# Reading a Nanobody Interface: Response Regulator from *Mucilaginibacter*

Target, response regulator from *Mucilaginibacter* (possibly one domain of it): MYHVQNLVIIDDDPFFHFIIKKLMNRHTSSTTVTYSWDVMSVIDFLRNNYNDPLKLPDFIFVDLNMPVFSGWDFMKLYNDLHKIIYKTIKIYVVSSSIDPNNMRKALSYPFISNYIIKPISSEKIEEILTSL

Starting nanobody, with residues numbered straight along the chain: QVQLVESGGGLVQAGDSLTLSCAASGRTFSNLAFGWFRQHPGKEREFVASITSRNGRTYYADSVKGRFTISRDDVKNMVYLQMNSLKPEDTAVYYCAAVEVPDPLRTEDLEYYWGQGTQVTVSS

Computed backbone of the complex, before any changes:
């Protein structure tokens, strides 16, 4: 039995959450997958729980292209926040964009673990889950 | 409760076009996001396309980009999948799906609603 892990998905398409839940269920029954369509709600959650590693996620998947607040806005806000959070959260950009400039910009943030082009494979999910 | 009924499936030749329809009832249509999934024989359902509730943004699987278009008509409570340039590998049962996500951060599982499916067969 694997330890319980918490994944937060930030994506304005709830069917991306469905897809990720299906893939996770192939590899473990112990991962909680939280869905958000709103960058600011996640940022506020992280701020309110900065000192509680049990409430903080282990992983964040964030899409780049979202209305109102983008994945870029998430990264800018998290750039200040990661300095005070009581957990190393592994953050992956998961996006349809294949633009090499977007990949380079995202990976320039020190807290971004990888840039993953949609669709995300079952093999990639397993790789991420075992990297802790 | 959301009830979804698909229609428009059938047998077509490679290169043909088809439009699938999905009639939705049981909840306020404008609050729902919709998707199309398909299931090939012996395989799990796979994502085809989705359209959001709040701003009508659309998303597509790589295998259908440029060929398929999802749309919604909030007046008629209908969701459509326009399928152009059909290929034999598009042969599957196509399912309409719906989900309501009222909270911006959801800590509980989302509830997905599914239709019964409509068969699309593309012969070479």
């Amino acid at each position: 039995m694997y330890h319980v892990q918490n994944l937060v998905i930030i994506d304005d398409d709830p069917f991306f959450h469905f897809i990720i839940k299906k893939l996770m269920n192939r590899h473990t029954s112990s991962t909680t997958v939280t869905y958000s369509w709103d960058v600011m709600s996640v940022i506020d959650f992280l701020r309110n729980n900065y000192n509680d590693p049990l409430k903080l996620p282990d992983f964040i998947f964030v899409d780049l292209n979202m209305p109102v607040f983008s994945g870029w806005d998430f990264m800018k806000l998290y750039n200040d926040l990661h300095k005070i959070i009581y957990k190393t959260i592994k953050i992956y950009v998961v996006s349809s964009s294949i633009d090499p400039n977007n990949m380079r910009k995202a990976l320039s943030y020190p807290f971004i673990s990888n840039y993953i082009i949609k669709p995300i494979s079952s093999e990639k999910i397993e790789e991420i889950l075992t990297s802790l | 409760q959301v009830q979804l009924v698909e229609s428009g499936g059938g047998l077509v030749q490679a290169g043909d076009s088809l439009t699938l329809s999905c009639a939705a009832s049981g909840r306020t249509f404008s609050n729902l996001a919709f998707g199309w999934f398909r299931q090939h024989p012996g395989k799990e359902r796979e994502f085809v396309a989705s359209i959001t509730s709040r701003n009508g943004r659309t998303y597509y699987a790589d295998s259908v980009k440029g060929r398929f278009t999802i749309s919604r008509d909030d007046v008629k409570n209908m969701v459509y999948l326009q399928m152009n340039s059909l290929k034999p590998e598009d042969t599957a049962v196509y399912y309409c799906a719906a989900v309501e996500v009222p909270d911006p951060l959801r800590t509980e599982d989302l509830e997905y609603y599914w239709g019964q499916g409509t068969q699309v067969t593309v012969s070479s």

Structures and outcomes here are computed, not measured: the effect of each sequence change is inferred from how favourably a structure prediction model rates the interface.

## CDR2 and the CDR3 loop

The starting nanobody is the first parent, the design a mutant is compared with. Its Thr52, in CDR2, makes only slight contact with the target's Asp12. Take the change Thr52Tyr. Does this mutant outperform the parent at predicted binding?

No, it is predicted to underperform by a wide margin, so the parent stays. Tyr52 still only grazes Asp12, while three binder residues lose contacts: Arg54 with Trp37, Val101 with Tyr35 and Leu110 with His17. A likely reason is that the bulkier side chain disturbs its surroundings without earning a contact of its own.

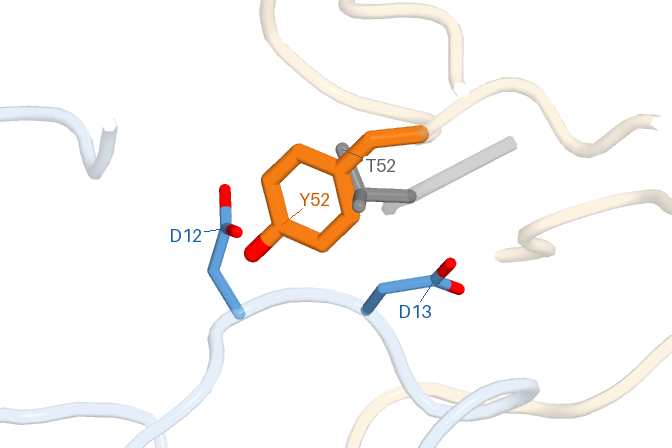
Close-up of Thr52Tyr near the target's Asp12 and Asp13, with the old side chain in gray, the new one in orange and the target's residues in blue. In every panel, a dashed line is a polar contact in that particular model; the text follows the consensus of the predictions, so the two can differ.

Two changes now arrive together in CDR3: Asp103Val and Glu108Gly. Asp103 makes a backbone hydrogen bond to the target's Trp37; Glu108 has no lasting contact with the target. Is the pair likely to make the binder stickier toward the target?

Yes, it is predicted to be stickier, and this mutant becomes the new parent. Val103 keeps the backbone hydrogen bond, and Gly108 gains a backbone-to-backbone one with Val33 in a target strand. Nearby, Thr107 now hydrogen-bonds to Thr34, and Leu105 shifts from Phe45 toward Ser41 and Val42. Glycine's small size may let the two backbones meet, though the pair was never split, so neither change can claim the gain.

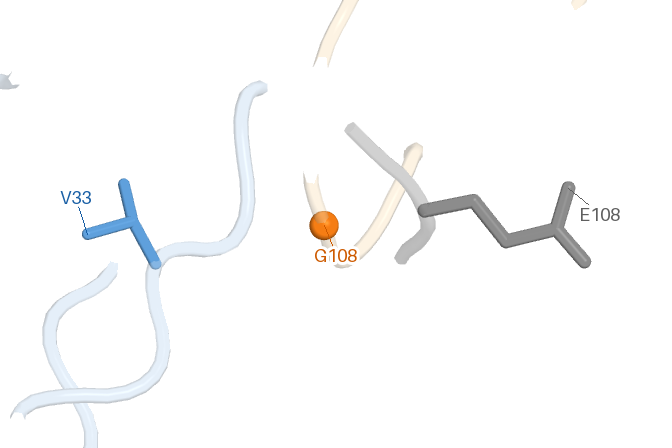
Close-up of Glu108Gly beside the target's Val33.

Back in CDR2, Arg57 forms a salt bridge with the target's Asp12 and lies against Pro67. The change is Arg57Lys, which keeps the positive charge. Compare this mutant with the parent: which is predicted to bind the target more tightly?

The parent is, so it stays. Lys57 holds the salt bridge and adds a hydrogen bond to the backbone of Asn65, but its contact with Pro67 is gone. Charge alone seems not to be enough here; arginine's larger end group may serve better by reaching both the acid and the proline.

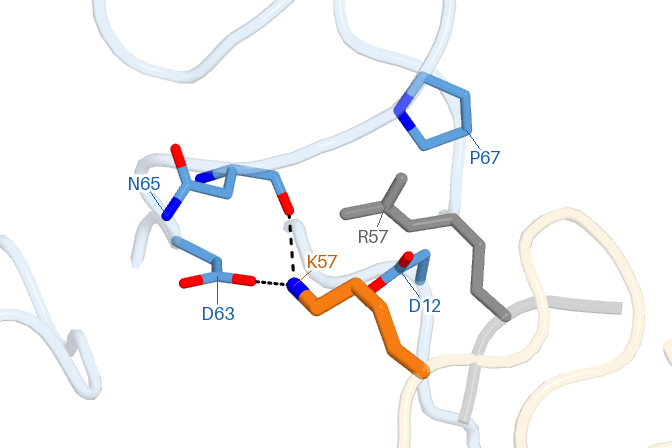
Close-up of Arg57Lys near the target's Asp12, Asp63, Asn65 and Pro67.

The next mutant carries Tyr59Asn in CDR2 and Leu105His in CDR3. Tyr59 hydrogen-bonds to the target's Asp12 and rests on Asp12 and Asp13. Leu105 sits among Thr34, Ser36, Ser41 and Val42. How would you characterise the predicted impact on the bound state?

The bound state is predicted to be destabilised, and the parent is kept. Asn59 hydrogen-bonds to Asp13 and Ser96 instead, and His105 keeps only Thr34 and Ser36. Arg57 picks up salt bridges with Asp11 and Asp63 but leaves Pro67, and Val101 loses its backbone hydrogen bond to Trp37. A polar histidine probably suits the apolar side of this site less well than leucine, but the share owed to each change is unknown.

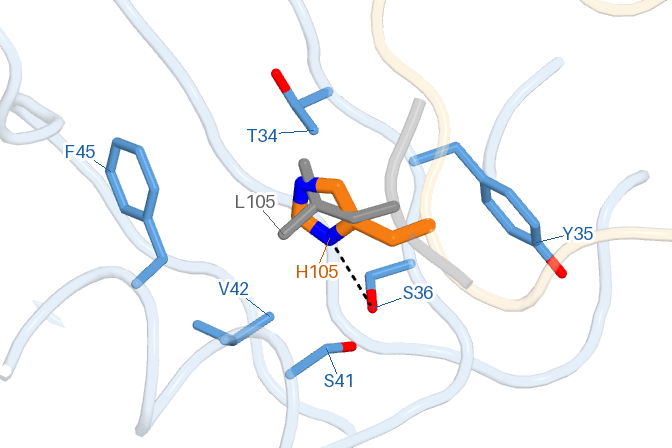
Close-up of Leu105His near the target's Thr34, Tyr35, Ser36, Ser41, Val42 and Phe45.

## The end of CDR3, and Arg54

Thr107Val and Tyr112Asp come together. Thr107 hydrogen-bonds to the target's Thr34. Tyr112 hydrogen-bonds to His17 and to the backbones of Pro14 and Phe18, and its ring lies against Phe15 and Phe18. Say whether this pair raises predicted binding.

It doesn't; it is predicted to lower it severely, and the parent stays. The model cannot settle on a reliable arrangement for this mutant, so there are no new contacts to read. One plausible reason is that aspartate puts a small, charged group where an aromatic ring met two phenylalanines, although valine's loss of the threonine hydroxyl could also contribute.

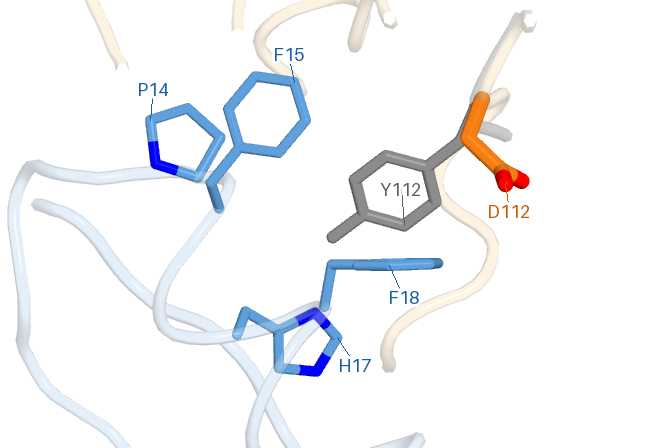
Close-up of Tyr112Asp near the target's Pro14, Phe15, His17 and Phe18.

Arg54, in CDR2, lies against the target's Trp37 and makes no salt bridge. The change is Arg54Ile. Does this mutant outperform the parent at predicted binding?

No, the two are predicted to perform alike, and the parent is kept. Ile54 touches the same tryptophan. An apolar side chain can apparently stand in for arginine here, which suggests that the positive charge matters little at this position.

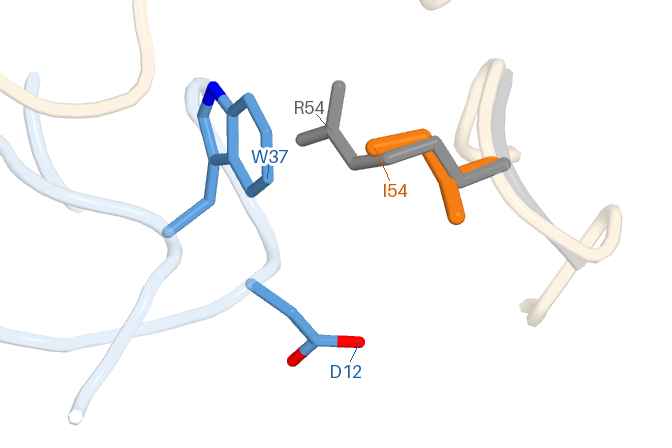
Close-up of Arg54Ile near the target's Asp12 and Trp37.

Thr107 is changed again, this time as Thr107Ala alongside Leu110Gly. Thr107 brings its hydrogen bond to Thr34, and Leu110 nestles against the target's His17 and Tyr35. Is this mutant likely to be stickier toward the target?

No, it is predicted to be far less sticky, so the parent remains. Again the modelled arrangement is too uncertain to yield contacts. Alanine lacks threonine's hydroxyl and glycine has no side chain to replace leucine's, so the likely reason is lost contact, but the two losses cannot be told apart.

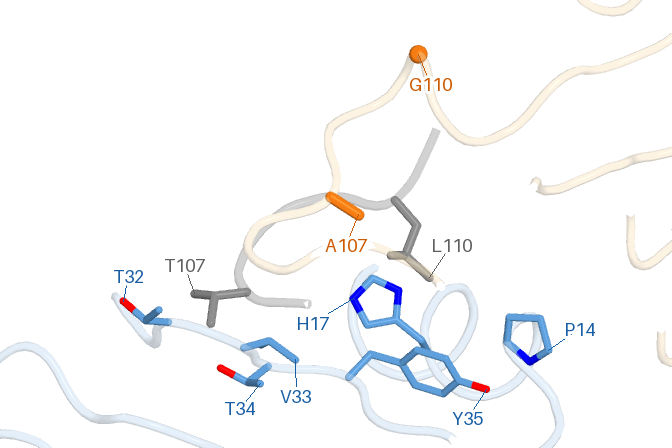
Thr107Ala and Leu110Gly, with the mutant laid onto the earlier design's pose, near the target's Pro14, His17, Thr32, Val33, Thr34 and Tyr35.

## The middle of CDR3

Leu105 returns, now on its own, as Leu105Met. In the parent it touches the target's Thr34, Ser36, Ser41 and Val42. Compare the mutant with the parent: which is predicted to bind more tightly?

The Leu105Met mutant is, and it becomes the new parent. Met105 keeps all four contacts and adds Phe45. Methionine is longer than leucine, flexible and still largely apolar, which probably helps it reach that extra residue. Because this change stands alone, the predicted gain belongs to it.

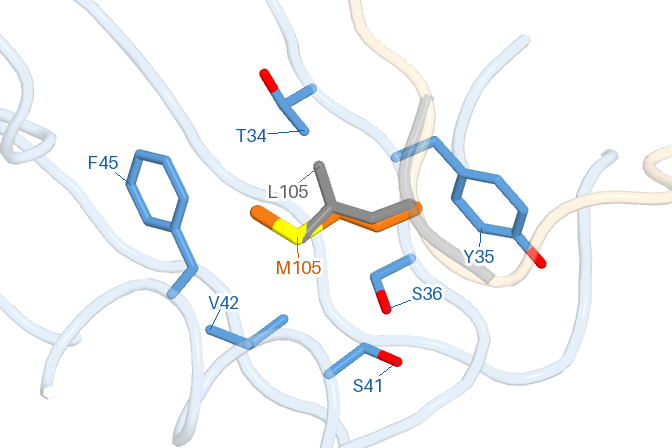
Close-up of Leu105Met near the target's Thr34, Tyr35, Ser36, Ser41, Val42 and Phe45.

Pro102 lies in the same loop and comes only marginally near the target's Trp37. The change is Pro102Leu. How would you characterise its predicted impact on the bound state?

The bound state is predicted to be essentially unaltered, and the parent stays. Leu102 has the same marginal contact with Trp37. A side chain that contributes so little to the interface can probably be exchanged at little cost.

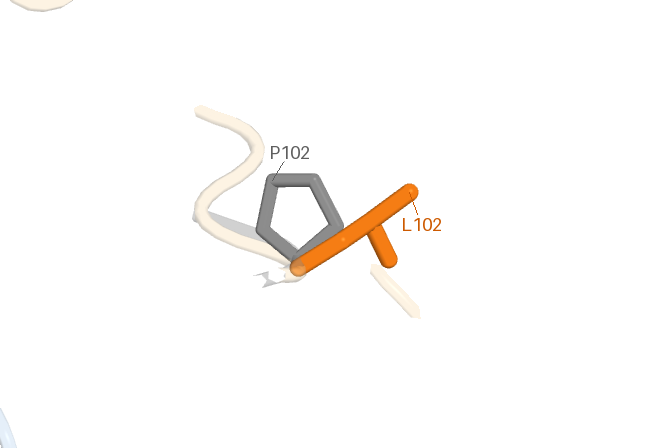
Close-up of Pro102Leu, where no target residue is close enough to be drawn.

Now Pro104Asn joins Thr107Phe. Pro104 is well connected: it lies against the target's Trp37, Asp38 and Ser41, and its backbone hydrogen-bonds to Ser36 and to the backbone of Trp37. Thr107 has its hydrogen bond to Thr34. Say whether the pair raises predicted binding.

It doesn't; predicted binding drops sharply, and the parent is kept. Phe107 does find neighbours in Val8, Thr34, Val42 and Phe45, but Asn104 keeps no lasting contact. Val101 and Val103 also lose their backbone hydrogen bonds to Trp37. The new apolar contacts seem not to repay those losses, though the result cannot be divided between the two changes.

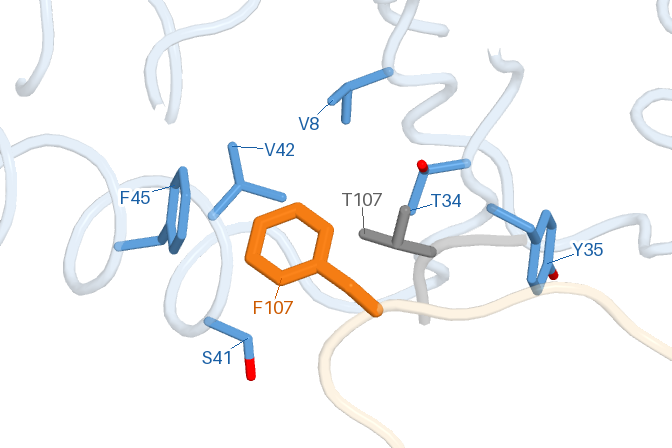
Close-up of Thr107Phe, with the old binder laid onto the new pose, near the target's Val8, Thr34, Tyr35, Ser41, Val42 and Phe45.

## Where CDR3 meets the first helix

Leu110Trp and Tyr112Phe are made together. Leu110 touches the target's His17 and Tyr35. Tyr112 combines ring contacts with Phe15 and Phe18 with hydrogen bonds to His17 and the backbones of Pro14 and Phe18. Does this mutant outperform the parent at predicted binding?

No, it is predicted to underperform badly, and the parent stays. Trp110 touches His17 and Phe18 but no longer Tyr35. Phe112 keeps both ring contacts yet, without a hydroxyl, makes none of the hydrogen bonds. Farther off, Tyr59 loses its hydrogen bond to Asp12. The missing hydroxyl is a reasonable suspect, but the larger side chain at 110 may share the blame.

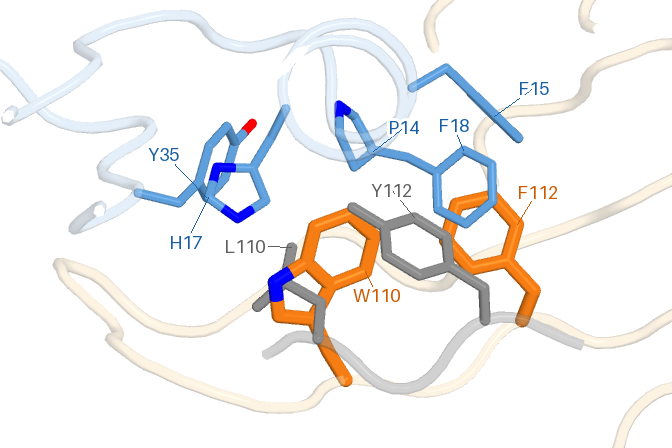
Close-up of Tyr112Phe and Leu110Trp near the target's Pro14, Phe15, His17, Phe18 and Tyr35.

The same two positions now carry Leu110Tyr and Tyr112Thr, replacing the same leucine and tyrosine with the same contacts. Is this mutant likely to be stickier toward the target?

No, it is predicted to be much less sticky, and the parent is kept. Tyr110 still touches His17 and Tyr35, whereas Thr112 retains only Phe18 and no hydrogen bond. Val101 also loses Tyr35 and its backbone hydrogen bond to Trp37. Threonine has a hydroxyl but no aromatic ring, so the loss at 112 probably weighs more, though this pair does not prove it.

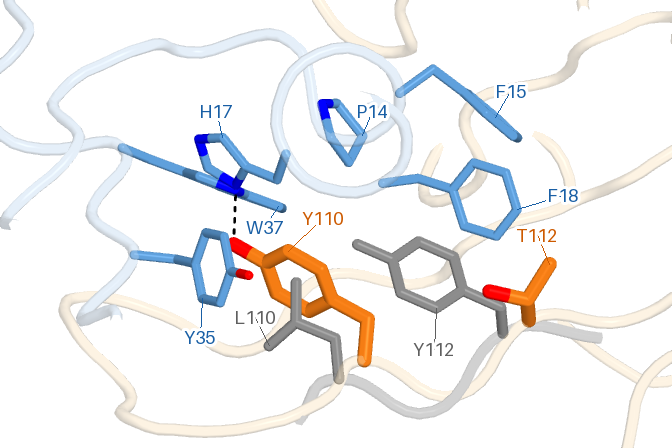
Close-up of Leu110Tyr and Tyr112Thr near the target's Pro14, Phe15, His17, Phe18, Tyr35 and Trp37.

## The CDR2 rim

Thr52Tyr reappears on the current parent, joined by Asn55Lys. Here Thr52 rests against the target's Asp12, and Asn55 against Pro67. Compare this mutant with the parent: which is predicted to bind more tightly?

The parent is, by a large margin, and it stays. Tyr52 now reaches Pro14 and Trp37, but Lys55 has no lasting contact, and Val101 loses both Tyr35 and its backbone hydrogen bond to Trp37. Tyrosine's bulk at 52 is again a likely burden, as it was when tried alone; what lysine adds to the loss is unclear.

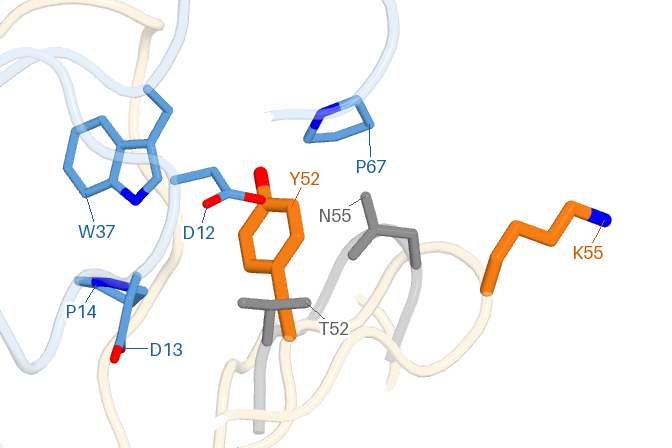
Close-up of Thr52Tyr and Asn55Lys near the target's Asp12, Asp13, Pro14, Trp37 and Pro67.

Arg54 is also revisited, as Arg54Phe. The parent's arginine lies against the target's Trp37. How would you characterise the predicted impact on the bound state?

The bound state is predicted to be about as stable as before, so the parent is kept. Phe54 leaves Trp37 and settles against Pro67 instead. One modest apolar contact appears to replace another, in keeping with a position that tolerates different side chains.

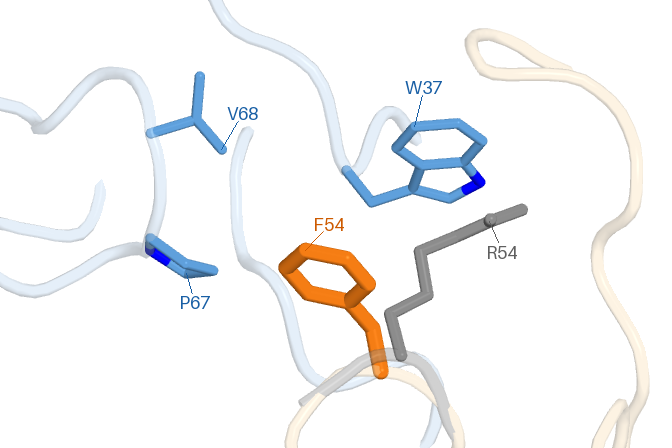
Close-up of Arg54Phe near the target's Trp37, Pro67 and Val68.

## CDR3 against the strand

Met105 touches the target's Thr34, Ser36, Ser41, Val42 and Phe45. The change is Met105Phe. Say whether it raises predicted binding.

It doesn't; it is predicted to lower it greatly, and the parent stays. Phe105 keeps four of the five neighbours, losing Ser36. Around it, Val101 loses Tyr35, and both Val101 and Val103 lose their backbone hydrogen bonds to Trp37. A rigid aromatic ring probably fits less well here than methionine's flexible chain, even though both are apolar.

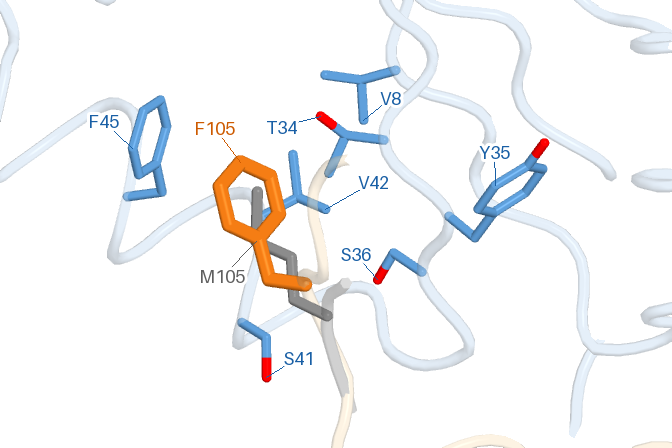
Close-up of Met105Phe near the target's Val8, Thr34, Tyr35, Ser36, Ser41, Val42 and Phe45.

Val101Ile and Arg106Asn come as a pair. Val101 touches the target's Pro14, Tyr35 and Trp37 and has a backbone hydrogen bond to Trp37. Arg106 pairs backbone to backbone with Tyr35. Does this mutant outperform the parent at predicted binding?

No, it is predicted to underperform, and the parent is kept. Ile101 retains its side-chain contacts but not its hydrogen bond, while Asn106 preserves its backbone pairing. Val103 loses its hydrogen bond to Trp37, Pro104 its contact with Ser41, and Thr107 its bond to Thr34. The added bulk at 101 may shift the loop slightly, but the contacts do not show which change is responsible.

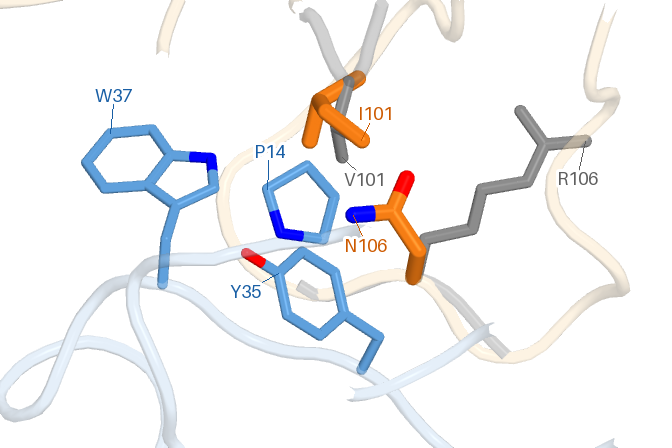
Close-up of Val101Ile and Arg106Asn near the target's Pro14, Tyr35 and Trp37.

## The complex as a whole

The overall best design is the Leu105Met mutant, which also carries Asp103Val and Glu108Gly. It is predicted to bind far better than the starting nanobody.

Final design: QVQLVESGGGLVQAGDSLTLSCAASGRTFSNLAFGWFRQHPGKEREFVASITSRNGRTYYADSVKGRFTISRDDVKNMVYLQMNSLKPEDTAVYYCAAVEVPVPMRTGDLEYYWGQGTQVTVSS

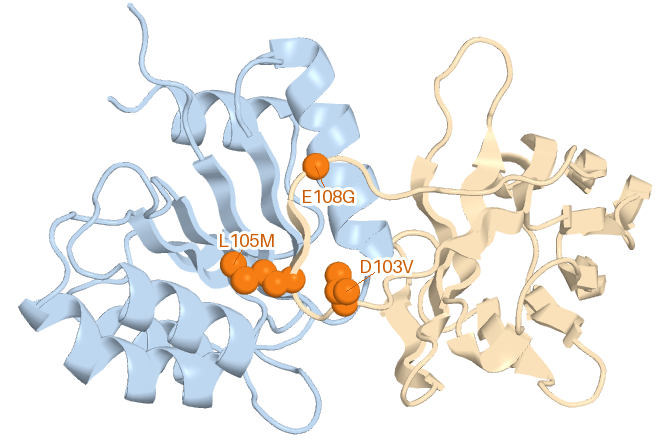
The whole final complex, with the target in pale blue, the binder in pale orange and the side chains that differ from the start as orange spheres.

## What this target wants from a binder

The predictions favor a CDR3 that runs along the target's strand at Val33 to Tyr35 and on to Trp37, held largely by backbone hydrogen bonds from binder positions 101, 103, 104, 106 and 108. Small or compact residues go with that arrangement: glycine at 108, valine at 101 and 103, proline at 104. All of these were tested only in pairs, so their separate worth stays uncertain.

Position 105 has clearer evidence. It favors a flexible, apolar side chain: methionine is predicted to beat leucine, and phenylalanine to do much worse. Histidine also fared poorly, but only in company with another change.

Against the first helix, the predictions favor tyrosine at 112, which offers both a ring for Phe15 and Phe18 and a hydroxyl for hydrogen bonds. Every mutant that lacked either feature fell far behind, though always with a second change. Leucine at 110 and threonine at 107 also look worth keeping, with the same reservation.

In CDR2, arginine at 57 is favored over lysine for meeting Asp12 and Pro67, and tyrosine at 59 for meeting Asp12 and Asp13, the latter less certainly. Position 52 should stay small, since tyrosine there is predicted to be costly even alone. Positions 54 and 102 tolerate the substitutions tried, which makes them better places for variation than for seeking large gains.